Designing a minibinder against an Actinomycetes nuclear transport factor 2 family protein

The target is a nuclear transport factor 2 family protein from Actinomycetes, possibly one domain of it: MTHPAADRLADAINRHDLDALTACFAPGYATTFPAHPSRSFTGRDQVRSNWEKLFAAFPDIKATVTGVARTDDGVWAEWEFDGSGPDGARFHQRGVIVMVVEGELIARTRFYMEPVDAPQP

The starting minibinder is: MNFNVEEDKEELIDLFIEAAKNGTLEEVSEDLSIDAYIFMIMFQAARAANVKSGKMTYEELKEELLKSR

In silico complex, binder last:
């Protein structure tokens, strides 16, 4: 099961295409992180900046949409982000992003993403 | 803790180093702005590559991070 807005975003992330990634979002995009409110922000330029830094730090980072539940105004999408750095550095998160889609653009999100625990050393 | 990464970079690095030594990075990360949180992720990658491996001290890592954008 898929949703076009989530698929376009995942494809842009996986191509490391910052222009395509940014274009998935509405100009007035806003997001919250309900469990971490201080991370909330507005503007798709911030989305671009976030991913530019992540691509630089984790050149192999990929995104996978692992499930969707369609709603009247968008989609609840289950995501995995996984990138590996040298010497065991890792960016690995799983969770749900609640996405409000207007036209074909992501207008608002709520992030419920959590780091995946690594095995104890 | 509303750090601006461009203006507070050294203070953020000091905070992250102390938290890493004390095992409290997860707790510190809960209150960061998105910019500071992304910087913490980058700090963790650099820490794993250089400090956990034994290639650098935390003080050497701090100097390297302060040289970068």
């Amino acid at each position: 099961m898929t949703h076009p807005a989530a698929d376009r975003l995942a494809d842009a992330i996986n191509r490391h295409d910052l222009d395509a990634l940014t274009a998935c979002f509405a100009p007035g995009y806003a997001t919250t992180f309900p469990a971490h409110p201080s991370r909330s922000f507005t503007g798709r330029d911030q989305v671009r900046s976030n991913w530019e830094k992540l691509f630089a730090a984790f050149p192999d980072i990929k995104a996978t949409v692992t499930g969707v539940a369609r709603t009247d105004d968008g989609v609840w999408a289950e995501w995995e982000f996984d990138g590996s750095g040298p010497d065991g550095a890792r960016f690995h998160q799983r969770g749900v992003i609640v996405m409000v889609v207007e036209g074909e653009l992501i207008a608002r999100t709520r992030f419920y993403m959590e780091p995946v625990d690594a095995p104890q050393p | 803790m509303n750090f601006n990464v461009e203006e507070d970079k050294e203070e953020l690095i000091d905070l992250f180093i102390e938290a890493a030594k004390n095992g409290t990075l997860e707790e510190v990360s809960e209150d960061l702005s998105i910019d500071a949180y992304i910087f913490m992720i980058m700090f963790q990658a650099a820490r794993a590559a250089n400090v956990k491996s034994g290639k650098m001290t935390y003080e050497e890592l701090k100097e390297e991070l302060l040289k970068s954008r």

All structures and effects on binding here come from computational prediction, and none is measured.

In terms of predicted binding, Asp31→Leu/Tyr37→His is a large step backward from the starting binder, which remains the working design. Originally, the backbone of loop residue Asp31 hydrogen-bonds to the target's Ser38, while Tyr37, in the binder's third helix, lies against target Arg39 and hydrogen-bonds to target Gln93. The candidate cannot be placed reliably on the target, and either mutation could be responsible.

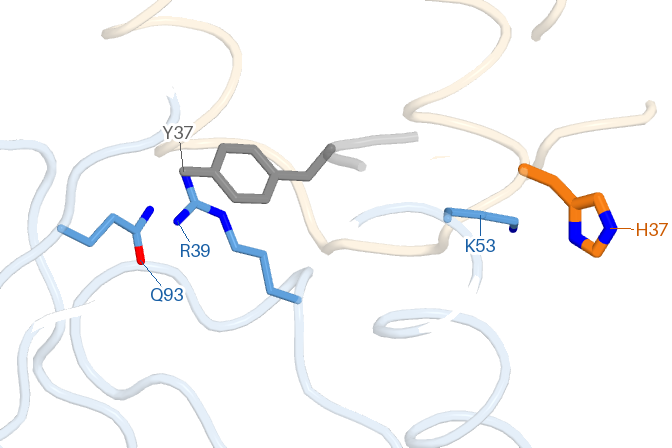
Tyr37→His, overlaid on the earlier pose near target Arg39, Lys53 and Gln93, with the old side chain gray, the new one orange and target residues blue. Only one of the repeated predictions is pictured each time, with dashes for its possible hydrogen bonds; a bond that most other predictions lack is treated as absent in the text.

With Ala48→Trp, the binder is predicted to grip the target better, and this becomes the working design. Alanine, farther along the third helix, meets the target's Ala89, whereas tryptophan covers Gly88 too. These small strand residues probably leave room for a broad ring to lie against them. The backbone of binder Glu30 also gains a hydrogen bond to target His36.

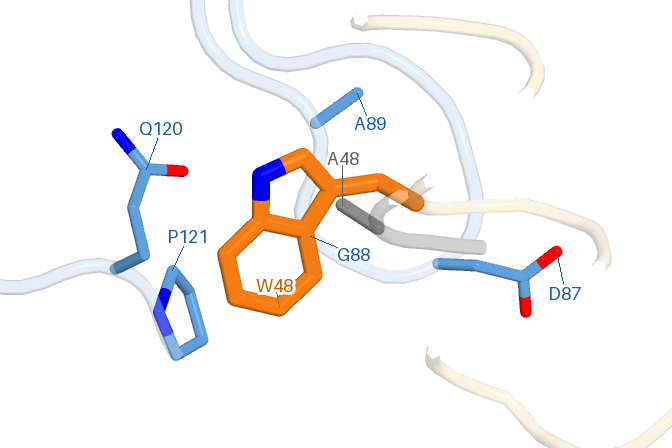
Ala48→Trp beside target Asp87, Gly88 and Ala89.

With Tyr37→Phe installed, the binder is expected to bind about equally well, and the mutation is not kept. Phenylalanine still rests on the target's Arg39 but lacks the hydroxyl that bonded to target Gln93. That hydrogen bond therefore seems dispensable when the ring stays in place.

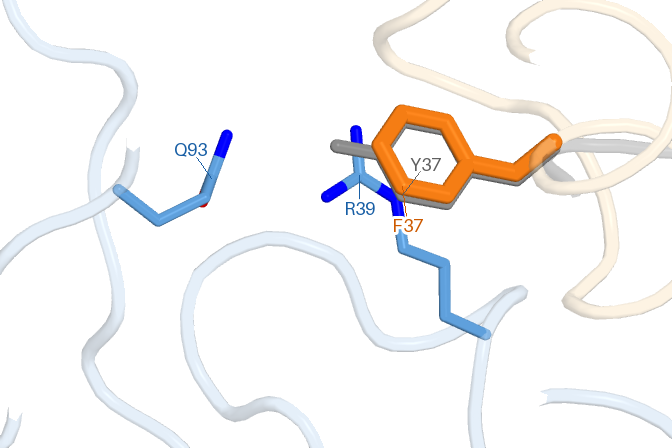
Tyr37→Phe with target Arg39 and Gln93.

For modelled binding, Ile34→Leu is a major setback and is dropped. Near the start of the third helix, isoleucine nestles against the target's Arg39, Phe41 and Gln46; with leucine, no dependable binding arrangement emerges. The two side chains are equal in size and similarly hydrophobic but branch at different carbons, which suggests that shape matters here.

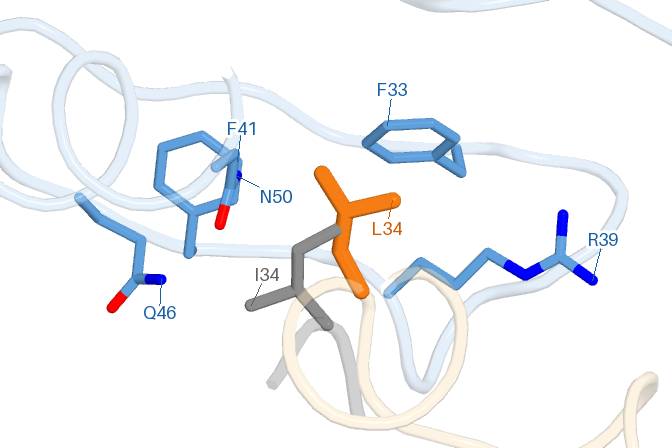
Ile34→Leu among target Phe33, Arg39, Phe41, Gln46 and Asn50.

With Ser29→Ala/Asp35→Thr/Met42→Ile, the computed grip is far worse, so the working design stands. Before the change, the backbone of Ser29 in the second helix bonds to the target's Arg39. In the third helix, Asp35 hydrogen-bonds to target Gln46 and Met42 leans on target Lys53. The candidate's position is uncertain. Threonine and isoleucine both branch close to the backbone and may suit these helical sites poorly, but no mutation is tested separately.

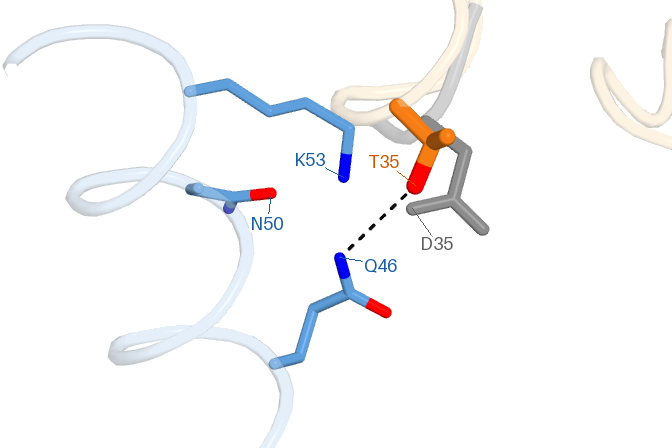
Ascp35→Thr near target Gln46, Asn50 and Lys53.

With Ile34→Thr in place, the prediction is a far inferior binder, which is discarded. Threonine branches as isoleucine does but is smaller and polar, and no credible placement replaces the original fit against target Arg39, Phe41 and Gln46. Taken with the leucine result, this suggests the site needs isoleucine's shape and hydrophobic bulk together.

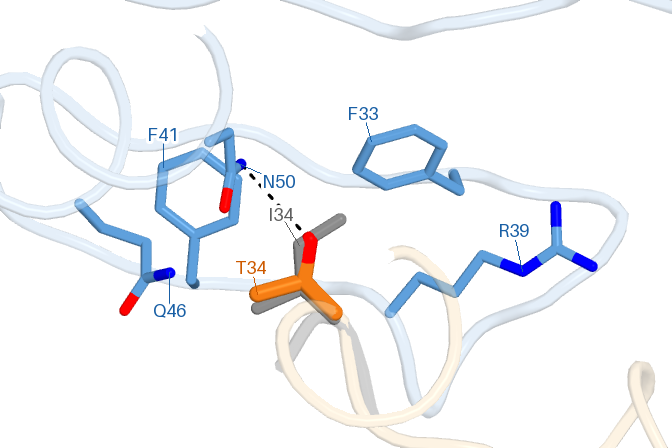
Ile34→Thr with target Phe33, Arg39, Phe41, Gln46 and Asn50 around it.

As far as predicted binding goes, Ala49→Lys is an improvement and joins the working design. Alanine, late in the third helix, only grazes the target's Pro86 and Asp87, and lysine only grazes Asp87. A positive charge near that acidic loop residue may help, but binder Lys55 loses its salt bridge to the same aspartate, so the contacts do not readily explain the gain.

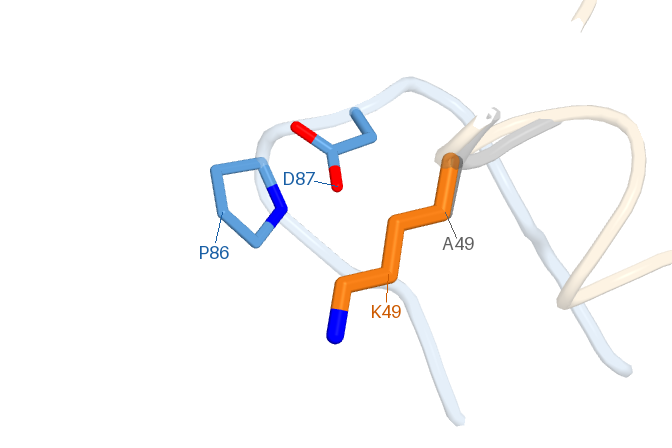
Ala49→Lys next to target Pro86 and Asp87.

With Asp31→Glu/Arg69→His, the modelled grip is about the same, and neither mutation is carried forward. Glutamate keeps the hydrogen bond to the target's Ser38, as is reasonable for a bond made through the backbone. Position 69, at the binder's tail, has no lasting target contact in either form. The salt bridge from binder Lys55 to target Asp87 returns without evident benefit.

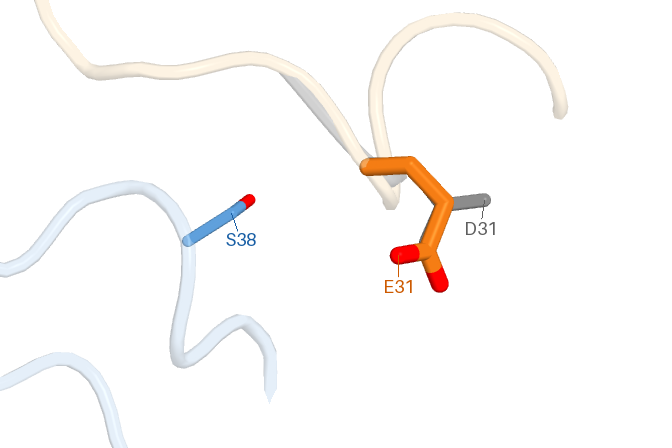
Asp31→Glu beside target Ser38.

With Ser33→Asn/Met42→Glu installed, the binder is predicted to be superior and becomes the working design. Loop position 33 brushes the target's Ser38 and Arg39 both before and after. Glutamate lies against target Lys53 as methionine did, and binder Ile34 now also reaches target Asn50. Placing a negative charge beside the lysine is a plausible advantage, although no salt bridge appears and the credit cannot be divided between the mutations.

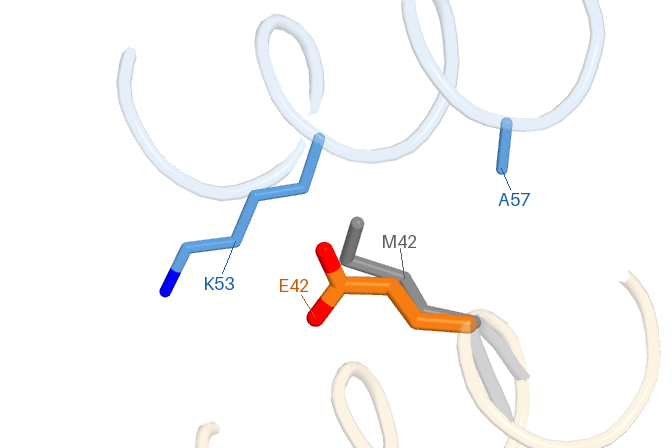
Met42→Glu near target Lys53 and Ala57.

In computed binding, Asp31→Tyr/Leu32→Lys falls far behind the working design and is set aside. Both loop positions had offered backbone hydrogen bonds to the target's Ser38, and the candidate has no trustworthy bound structure. Adding a bulky ring and a positive charge while removing an acid may disturb the loop or its approach to nearby target Arg39.

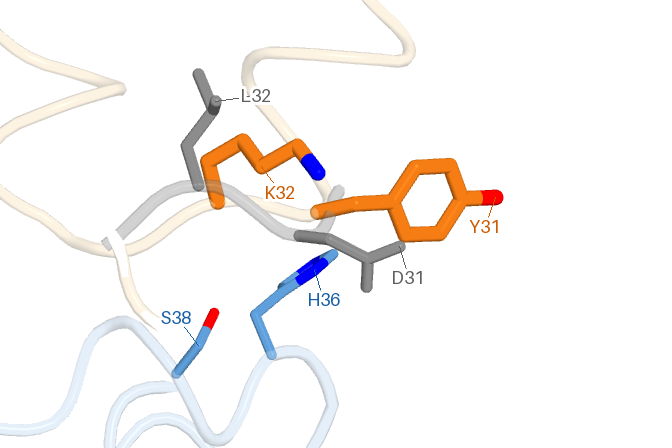
Asp31→Tyr and Leu32→Lys with target His36 and Ser38.

With Glu30→Ser/Leu32→Tyr/Trp48→Ile, the expected grip is better, and all three mutations enter the working design. At the end of the second helix, Ser30 makes a backbone hydrogen bond to the target's His36, which glutamate by now only skims. Tyr32 gives up leucine's backbone bond to target Ser38, touching it and Arg39 lightly, and Ile48 retains target Ala89 but not Gly88. Also lost are the bonds from binder Ser29 to target Arg39 and from binder Tyr37 to target Gln93, along with Ile34's contact with target Asn50. With so much surrendered, the contacts leave the gain largely unexplained.

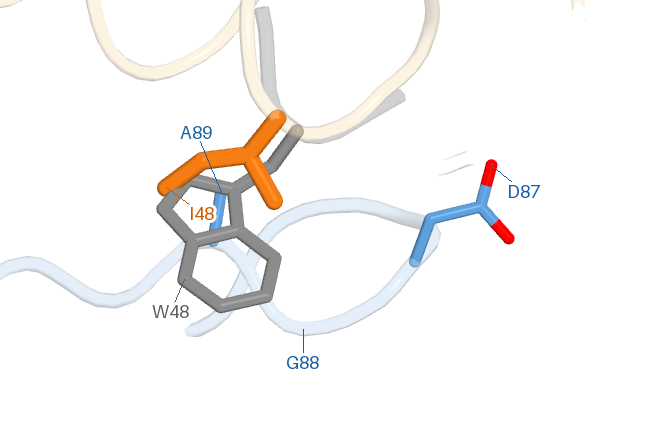
Trp48→Ile beside target Asp87, Gly88 and Ala89.

With Ser30→Thr/Tyr32→Arg introduced, the modelled binder is far inferior and is not retained. Threonine keeps the backbone bond to the target's His36 and adds another hydrogen bond to it, while arginine, like tyrosine, only skims target Ser38 and Arg39. The contacts give no reason for the drop. Repulsion from Arg39 is one possibility, consistent with the earlier candidate carrying Lys32, though neither tests that charge alone.

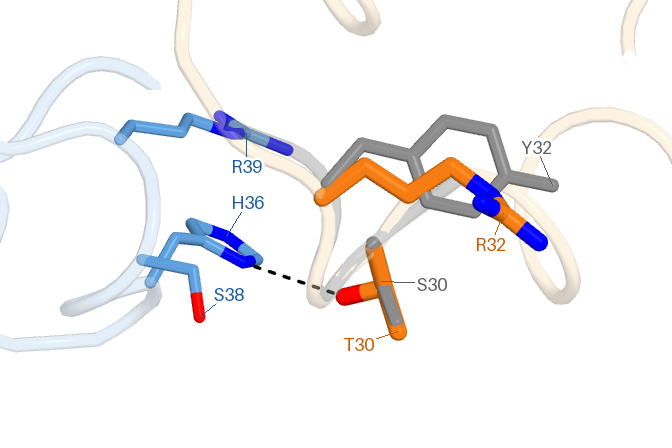
Ser30→Thr and Tyr32→Arg near target His36, Ser38 and Arg39.

For predicted binding, Glu26→Asp/Asp31→Val/Glu42→Asn is a large step backward, leaving the working design unchanged. The shorter Asp26, in the second helix, loses a faint contact with the target's Pro115. Val31 preserves the backbone bond to target Ser38, and Asn42 still meets target Lys53. Binder Tyr32 gains a backbone bond to Ser38, while binder Ser30 loses its bond to target His36. That loss, or the removal of two negative charges near basic target residues, could account for the decline.

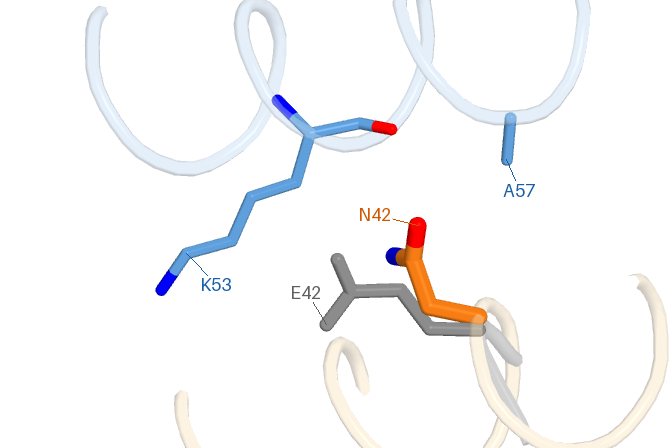
Glu42→Asn with target Lys53 and Ala57.

With Tyr32→Gln/Glu42→Met/Ala45→Leu, the predicted grip is far worse, and the candidate is dropped. Beforehand, Tyr32 sits at the fringe of the target's Ser38 and Arg39, Glu42 rests on target Lys53, and Ala45 in the third helix fits against target Phe58. Afterward, no convincing complex forms. Methionine at 42 was tolerated earlier, so crowding of Phe58 by leucine is a reasonable suspect, though an unproven one.

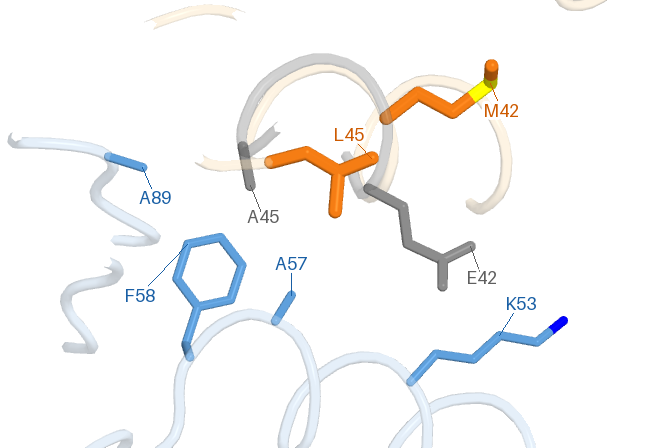
Ala45→Leu and Glu42→Met, overlaid on the earlier pose near target Lys53, Ala57, Phe58 and Ala89.

With Ile48→Ala installed, the computed result is a roughly equivalent binder, so isoleucine stays. Alanine still reaches the target's Ala89, binder Tyr37 regains its bond to target Gln93, and binder Ile41 picks up target Leu54. Although tryptophan improved on alanine in the starting design, isoleucine's extra bulk appears to offer little here.

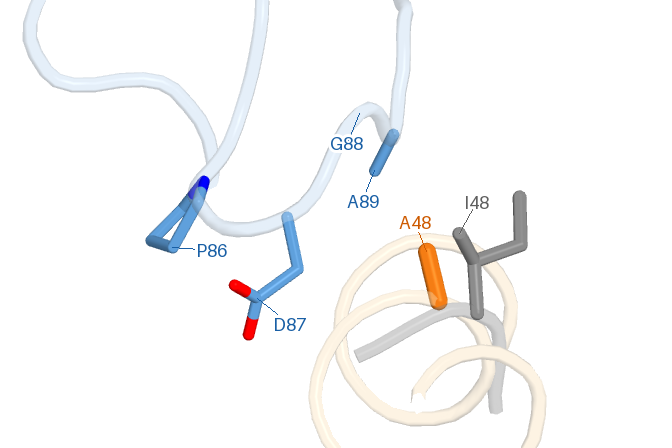
Ile48→Ala beside target Pro86, Asp87, Gly88 and Ala89.

In terms of expected binding, Ile48→Lys/Lys49→Met is a step backward and is not adopted. Lys48 still lies on the target's Ala89, and Met49 exchanges lysine's light touch on target Asp87 for packing against target Pro86. The pair puts a charge on a nonpolar spot and withdraws one from beside the aspartate, and either change may be costly.

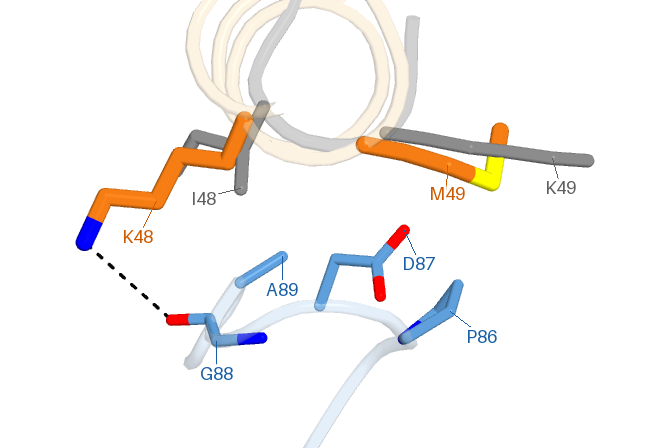
Ile48→Lys and Lys49→Met with target Pro86, Asp87, Gly88 and Ala89.

The best design carries Glu30→Ser/Leu32→Tyr/Ser33→Asn/Met42→Glu/Ala48→Ile/Ala49→Lys and is predicted to bind far better than the start, with a confidently modelled interface: MNFNVEEDKEELIDLFIEAAKNGTLEEVSSDYNIDAYIFMIEFQAARIKNVKSGKMTYEELKEELLKSR

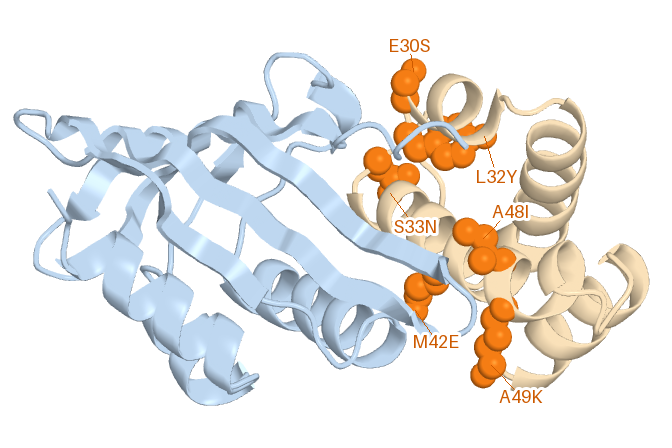
The final complex, with the target pale blue, the binder pale orange and side chains that differ from the start as orange spheres.

Against this target, the predictions favor an interface carried by the binder's third helix. Position 34 is the clearest requirement, needing isoleucine rather than leucine or threonine against target Arg39, Phe41 and Gln46. Position 37 takes tyrosine or phenylalanine over target Arg39. The best design also keeps Asp35 bonded to target Gln46, Ile38 on target Asn50 and Lys53, Ile41 on target Phe58 and Phe91, and a small Ala45 on Phe58, though none is varied alone. Glutamate at 42 appears to suit target Lys53, uncharged residues of various sizes at 48 suit target Ala89, and lysine is favored at 49 near target Asp87, which also pairs with binder Lys55.

Ahead of that helix, the predictions favor backbone hydrogen bonds from Ser30 and an acidic residue 31 to the target's His36 and Ser38. More tentatively, since the evidence comes from combined mutations, they argue against hydrophobic residues at 31, positive charges at 32 or 48, and added bulk at 45.